# A minibinder against a salmonid ubiquitin-like domain

A tyrosine on a loop beside a set of β-strands was the landmark of this binding site. It belonged to a ubiquitin-like domain-containing protein from Salmoninae, whose sequence here may represent just one domain. All structures were computed, and every effect described came from a model's assessment of the predicted interface, with nothing measured.

Target sequence: LGNIKISIVNGLRGEIMEIDVGHSEEEMNNTTVLQLKQKISQRLPGWDIDTLTMKYTYKTLEDSRLLSCYGIQDKSLIHLVLDKYRK

Starting binder, 91 residues: SDLYAAFIKFPENIDPSMSNLAIMAQMTVLVMNYIEDVEENGKPVSPELIDGLKRMIDKMHRLIREALDNGDVSREDLREVQEELEELLQQ

Modelled complex:
């Protein structure tokens, strides 16, 4: 298969989702954190993308960085954190 | 320590409706935030503690991945993780 999938665990809702981030490592390696957030928001209507924080390997992910800068790859598990705003 | 204080207060923030998976995921983030703080700010923390916390994160991630198939984290696994973290933090 050509699909690269990242697991997103949402601790607020107790849910895990898988997000397709490309059909090749090259496509995934050219994906930014913001683009991943955009894909996530399509699956979670009502969430404000500006309030989403993602964490991987002990670091808070910056929107403008490529996923590959953090070593994120197929089957990586990323934590989705909502800043103190509860809804 | 700062993490121990946050960990002790963590149960006060648990909503009774939260699943075990939600609790496990939030504990993971608490530990990850601590490690990030230590590494970014150069806090003097023993390497043994940091290594132990990283191993706990690996264990929690495994349990979270298993929940994809099982639907949730078992209560027994959650309790075990809580106890292991508490022990590690009391060193």
């Amino acid at each position: 298969l050509g699909n690269i999938k990242i697991s997103i665990v949402n601790g607020l809702r107790g849910e895990i989702m898988e997000i397709d981030v490309g059909h090749s490592e090259e496509e995934m390696n050219n994906t930014t954190v913001l683009q991943l957030k955009q894909k996530i928001s399509q699956r979670l209507p009502g969430w404000d993308i500006d309030t989403l924080t993602m964490k991987y390997t002990y670091k808070t992910l910056e929107d403008s960085r490529l996923l590959s800068c953090y070593g994120i790859q197929d089957k990586s598990l990323i934590h989705l954190v909502l800043d103190k705003y509860r809804k | 320590s700062d993490l121990y204080a946050a960990f002790i207060k963590f149960p006060e923030n648990i909503d009774p409706s939260m699943s075990n998976l939600a609790i496990m995921a939030q504990m993971t983030v608490l530990v990850m935030n601590y490690i990030e703080d230590v590494e970014e700010n150069g806090k003097p923390v023993s390497p043994e503690l940091i290594d132990g916390l990283k191993r706990m994160i690996d264990k929690m991630h495994r349990l979270i991945r298993e929940a994809l198939d099982n639907g949730d984290v078992s209560r027994e696994d959650l309790r075990e993780v809580q106890e292991e973290l508490e022990e590690l933090l009391q060193q």

The binder met the target through its second and third helices. Helix 2 ran from the target's Gly11 loop across His79 to Lys55 and the landmark Tyr58, while helix 3 reached Tyr58, His79, Leu77 and Ile16. Each step made a pair of binder mutations in the running best, so neither mutation could be judged alone.

## The strand face around target His79

Step 1 introduced Asn33Asp and His61Asn, and predicted affinity increased. On helix 2, Asn33 had hydrogen-bonded to target Lys55, and Asp33 made this a salt bridge with a side chain of similar size. On helix 3, Asn61 gave up the histidine's packing against target His79 but kept the hydrogen bond to it and the contact with Leu77. The added charge pairing plausibly helped. This design became the running best.

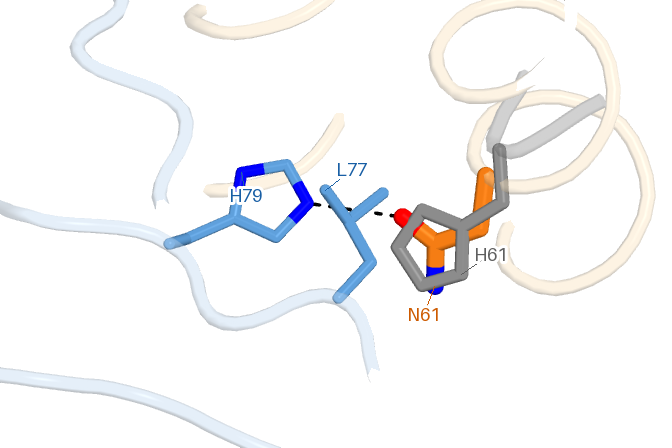
His61Asn beside target Leu77 and His79, with the old side chain in gray, the new one in orange and target residues in blue. Here and below, any dashes link polar atoms that lie close in one sampled model; only those that persist from model to model count as bonds in the text.

Step 2 tried Ala25Phe and Ile64Phe, which underperformed in silico. Ala25 had only grazed the target, whereas Phe25 spread over its Val9, Gly11, His79, Leu80 and Val81. Phe64 kept target Val9 but exchanged Leu77 for Ile16 and His79. Meanwhile binder Gln26 lost its hold on the Gly11 loop, suggesting that the rings crowded out existing interactions.

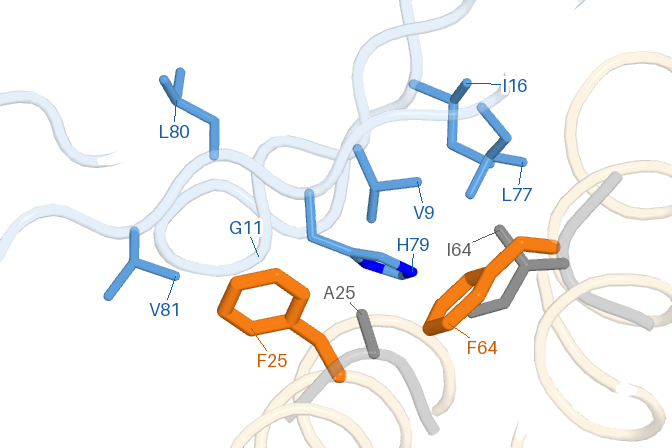
Ile64Phe and Ala25Phe among target Val9, Gly11, Ile16, Leu77, His79, Leu80 and Val81.

## The flanks at target Tyr58 and Ile16

In step 3, Ile35Met with Leu68Phe was predicted to be neutral. Met35 lay against target Tyr58 as isoleucine had, and Phe68 extended from target Ile16 to Glu18. Binder Lys54 and Ile57 lost contact with Tyr58, so gains and losses may have cancelled. The running best stayed as it was.

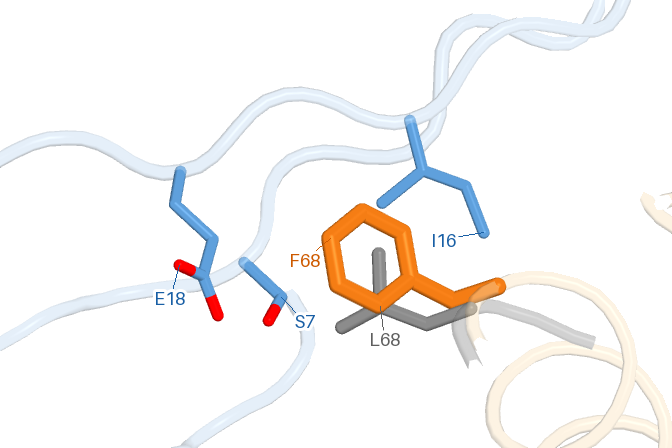
Leu68Phe near target Ser7, Ile16 and Glu18.

Step 4 combined Asn61Asp and Leu68Asn, leaving predicted binding essentially unchanged. Asp61, nearly the same shape as asparagine, preserved the hydrogen bond to target His79 and the contact with Leu77. Asn68 still rested on target Ile16, which suggested that this contact did not require a hydrophobic residue. Neither mutation was kept.

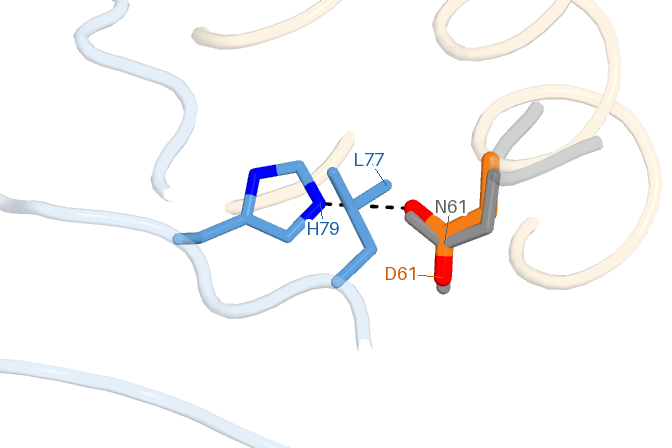
Asn61Asp beside target Leu77 and His79.

Step 5 brought Leu21Lys and Asp58Arg, and predicted affinity was lower. Leu21, on helix 2, had covered target Gly14 and Ile16, which lysine merely brushed. Binder Asp58 had only skimmed target Tyr58, and arginine found no stable partner. Binder Asn61 also left target Leu77. A charged side chain was probably a poor cover for the nonpolar Ile16 patch.

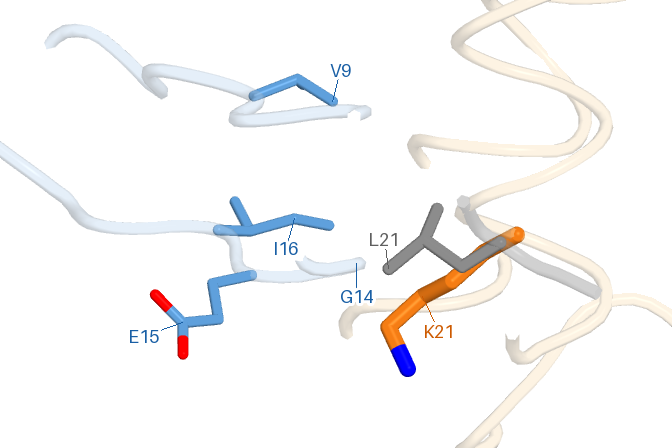
Leu21Lys near target Val9, Gly14, Glu15 and Ile16.

With Ile35Trp and Lys54Val in step 6, predicted affinity decreased. Both positions touched target Tyr58 before and after, and the one contact lost was between binder Asn61 and target Leu77. The bulky indole or the helix-disfavoring valine may have altered the fit, but the contacts did not settle the cause.

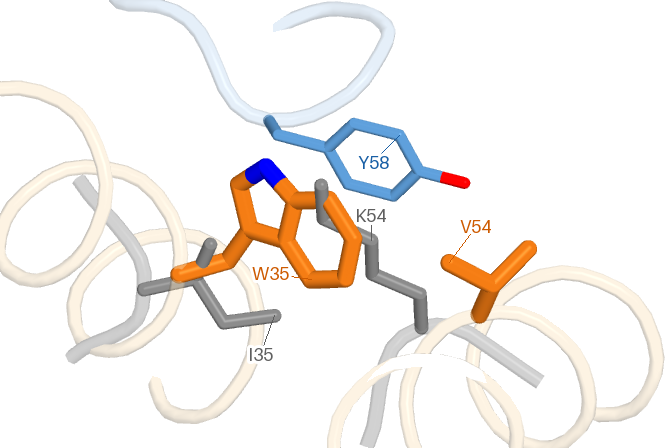
Ile35Trp and Lys54Val around target Tyr58.

## From the target's Gly11 loop to Lys55

Step 7 paired Gln26Ser with Asp33Tyr and was predicted to be deleterious. Serine appeared too short to reproduce glutamine's hydrogen bond to the backbone of target Gly11. Tyr33 leaned on target Lys55 but, being uncharged, could not form the salt bridge. New contacts from binder Met32 to target Thr57 and binder Glu39 to target Tyr58 evidently did not compensate.

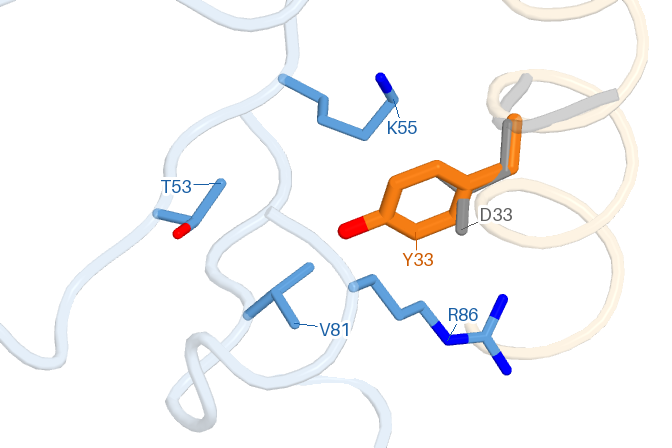
Asp33Tyr with target Thr53, Lys55, Val81 and Arg86.

In step 8, Ala25Gln and Arg65Met reduced predicted binding. Gln25 reached target Val9 and His79 and hydrogen-bonded to the backbone of Leu80. Met65 settled against target Ser7 and Leu77, where arginine had made only glancing contact with Lys75 and Leu77. Yet binder Gln26 detached from target Gly11, just as it had alongside Phe25. A larger residue at 25 may have pushed its neighbor off the loop.

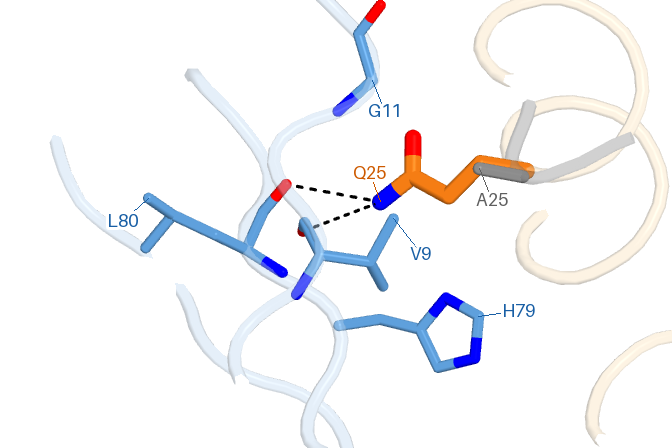
Ala25Gln among target Val9, Gly11, His79 and Leu80.

Step 9 made Ile64Arg and Arg65Ala, and predicted affinity decreased sharply. Ile64 had nestled against target Val9 and Leu77, while arginine left both and hydrogen-bonded to His79. Binder Asn61 lost its own bond to that histidine, binder Met32 lost contact with it, and Ala65 had no consistent partner. Placing a charge in this hydrophobic spot was the likelier problem, since Arg65 had been only loosely engaged.

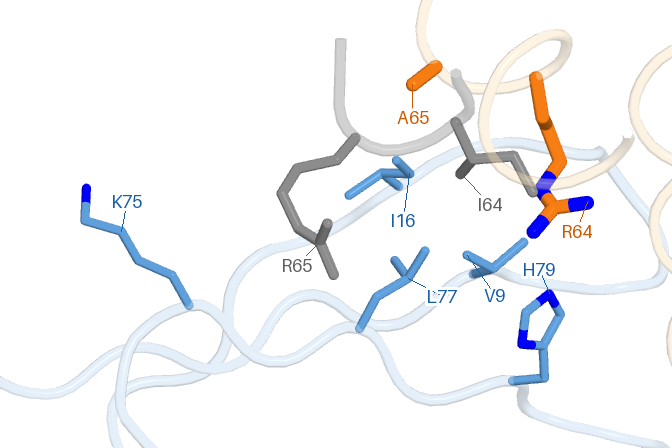
Ile64Arg and Arg65Ala facing target Val9, Ile16, Lys75, Leu77 and His79.

Step 10 tested Ala22Tyr and Asp33Trp, and predicted affinity was much lower. Tyr22 covered target Gly11, Leu12 and Gly14, a stretch that alanine had hardly reached, and Trp33 touched target Lys55, Val81 and Tyr85. However, position 33 lost its salt bridge, and binder Glu36 lost contact with target Lys59. As with Tyr33, an aromatic ring seemed a poor substitute for charge pairing.

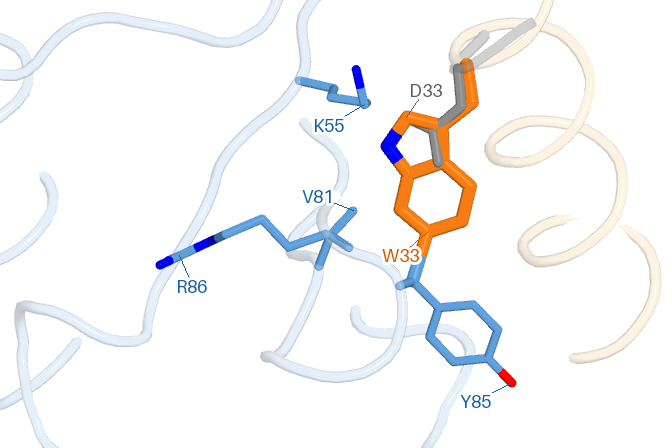
Asp33Trp with target Lys55, Val81, Tyr85 and Arg86.

For step 11, the mutations were Leu21Val and Ile35Lys, and the design underperformed in silico. The shorter valine lost target Gly14 and scarcely reached Ile16, while Lys35 largely withdrew from target Tyr58. Binder Met32 also left Tyr58, and binder Gln26 lost its hydrogen bond to target Gly11. Binder Asp58 gained a hydrogen bond to the tyrosine, apparently too little to offset thinner hydrophobic contact on both flanks.

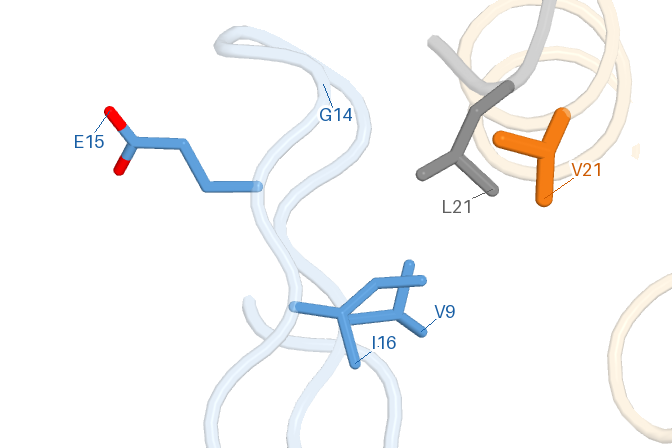
Leu21Val near target Val9, Gly14, Glu15 and Ile16.

Step 12 introduced Asp33Glu and Leu68Ile, and predicted binding was greatly reduced. Glu33 retained the negative charge but lost the salt bridge to target Lys55, and Ile68 left target Ile16 for a faint contact with Ser7. The whole binder shifted, taking its Gln26 off target Gly11 and its Leu21 off target Gly14. Chemically conservative mutations could thus disturb the pose, perhaps through altered length or branching.

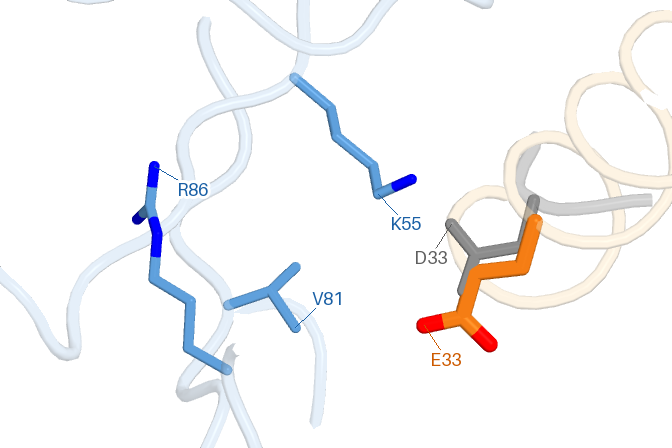
Asp33Glu with target Lys55, Val81 and Arg86.

## The target's Tyr58 loop and Ser7 edge

In step 13, Lys54Glu and Asn61Asp were predicted to be neutral. Glu54 made much less contact with target Tyr58 than lysine had, while Asp61 again kept target Leu77 and the hydrogen bond to His79. Together with step 4, this suggested that either small polar residue could serve at 61. The pair was not carried forward.

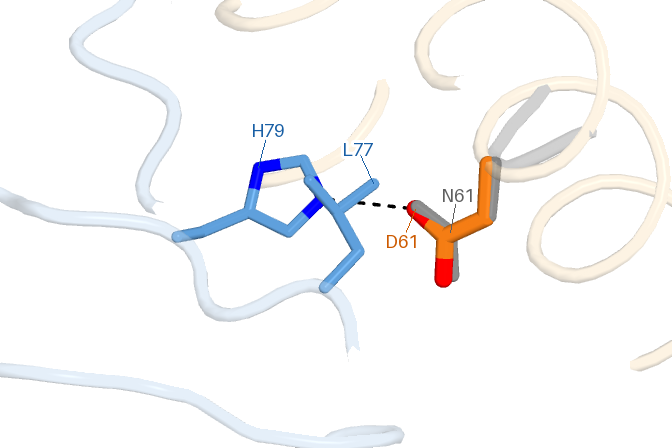
Asn61Asp next to target Leu77 and His79.

Step 14 applied Met32His and Asp58Val, and predicted affinity decreased. Met32 had spanned target Lys55, Tyr58 and His79. Histidine hydrogen-bonded to the backbone of target Tyr58 and Lys59 but abandoned His79, and binder Val58 made no lasting contact. Binder Asn61 and Ile64 both lost target Leu77. The flexible methionine may have been better suited to bridging loop and strands.

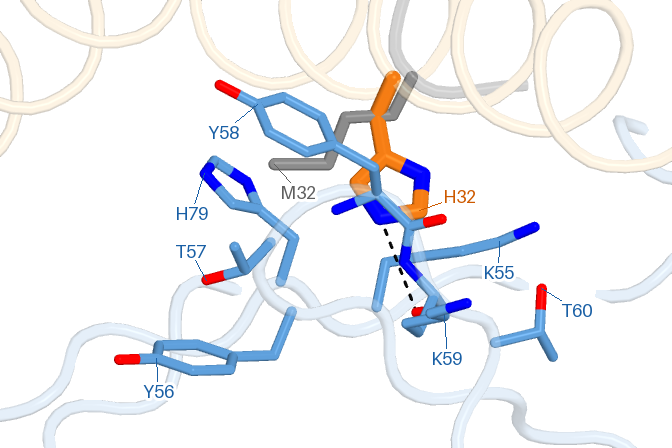
Met32His between the target's Lys55 to Thr60 segment and His79.

Step 15 combined Glu39Leu and Lys54Arg, which were predicted to be strongly deleterious. Beforehand, Glu39 had no regular target partner and Lys54 rested against target Tyr58. The variant could not be placed on the target with confidence, so there were no reliable new contacts to explain the result.

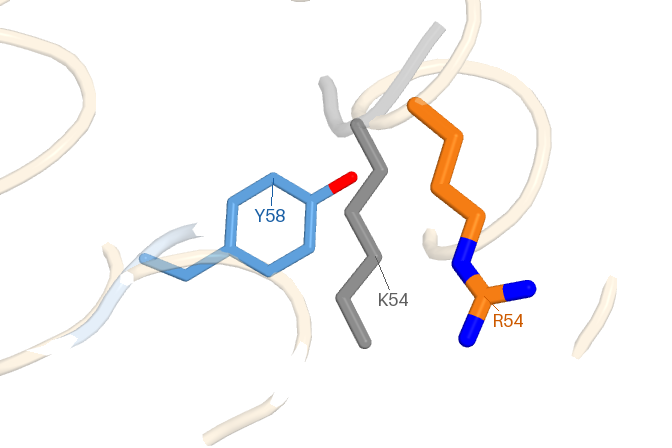
Lys54Arg near target Tyr58, with the variant superimposed on the earlier design's pose.

Step 16 made Lys54Met and Arg65Gln, and the design outperformed the running best in silico. Met54 kept the contact with target Tyr58 using an uncharged side chain. Gln65 replaced the loosely engaged arginine with hydrogen bonds to target Ser7 and the backbone of Lys75, a good use of an amide that can both donate and accept. Binder Glu39 now hydrogen-bonded to Tyr58 and binder Met32 reached target Thr57, although binder Ile57 left the tyrosine. The new polar contacts probably contributed, and this design became the running best.

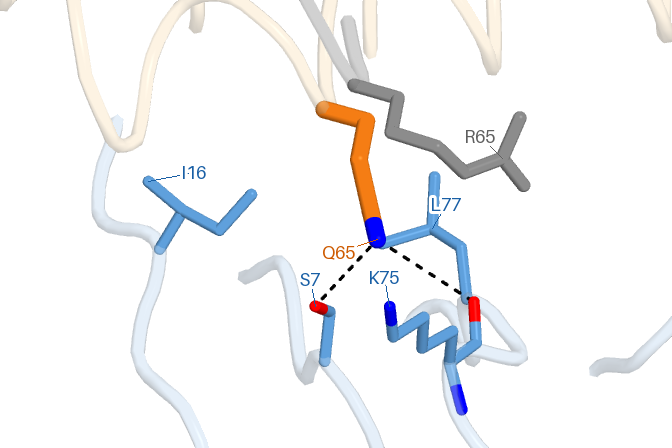
Arg65Gln with target Ser7, Ile16, Lys75 and Leu77.

With Gln26Asn and Leu68Lys in step 17, predicted binding was reduced. Asn26 preserved the hydrogen bond to target Gly11 but lost glutamine's packing there. Leu68 had lain across target Ile16, Met17 and Glu18, and lysine gave up Met17 while adding a salt bridge to Glu18 and a hydrogen bond to Ser7. Binder Leu21 lost target Glu15, and binder Asn61 lost target Leu77. The new polar bonds seemingly did not repay the lost packing.

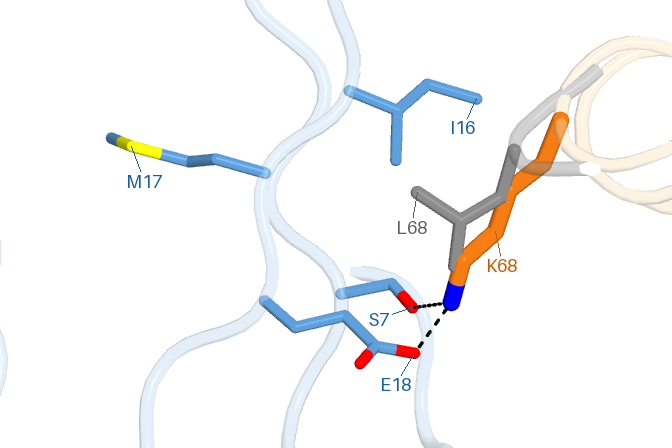
Leu68Lys with target Ser7, Ile16, Met17 and Glu18.

## What the target wants from a binder

The best design overall came from step 16 and carried Asn33Asp, His61Asn, Lys54Met and Arg65Gln. Its interface was modelled with confidence, and its predicted affinity was higher than that of the starting binder.

Best design: SDLYAAFIKFPENIDPSMSNLAIMAQMTVLVMDYIEDVEENGKPVSPELIDGLMRMIDKMNRLIQEALDNGDVSREDLREVQEELEELLQQ

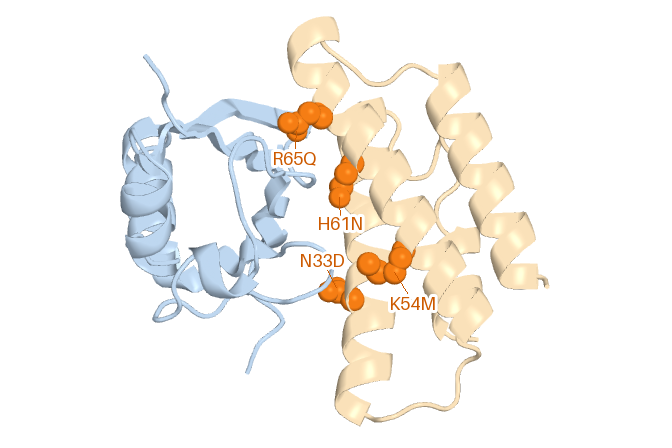
The whole complex, with the target in pale blue, the binder in pale orange and side chains that differ from the start as orange spheres.

The predictions favored well-fitted hydrophobic side chains on the binder: Leu21 over target Gly14 and Ile16, Ile64 against target Val9 and Leu77, and Met32 spanning target Tyr58 and His79. Around Tyr58, they favored isoleucine or methionine at binder position 35, with methionine at 54 in the best design. Position 68 was more permissive, accepting phenylalanine or asparagine in place of leucine.

They also favored polar groups of the right reach. Binder Gln26 met the backbone of target Gly11, binder Asp33 paired with target Lys55, asparagine or aspartate at 61 bonded to target His79, and binder Gln65 engaged target Ser7 and Lys75. Binder Glu36, at target Lys55 and Thr60, and binder Thr28 and Val29, over target His79, completed the interface but were never mutated.

Allowing that mutations always came in pairs, the predictions argued against enlarging binder Ala22 or Ala25, shortening Leu21 or Gln26, replacing Asp33 with an aromatic or glutamate, placing large rings at 35 or 64, and putting positive charge at 21, 35 or 64. Extra contacts were generally not favored when they displaced those already holding the Gly11 loop, Lys55 or Leu77 of the target.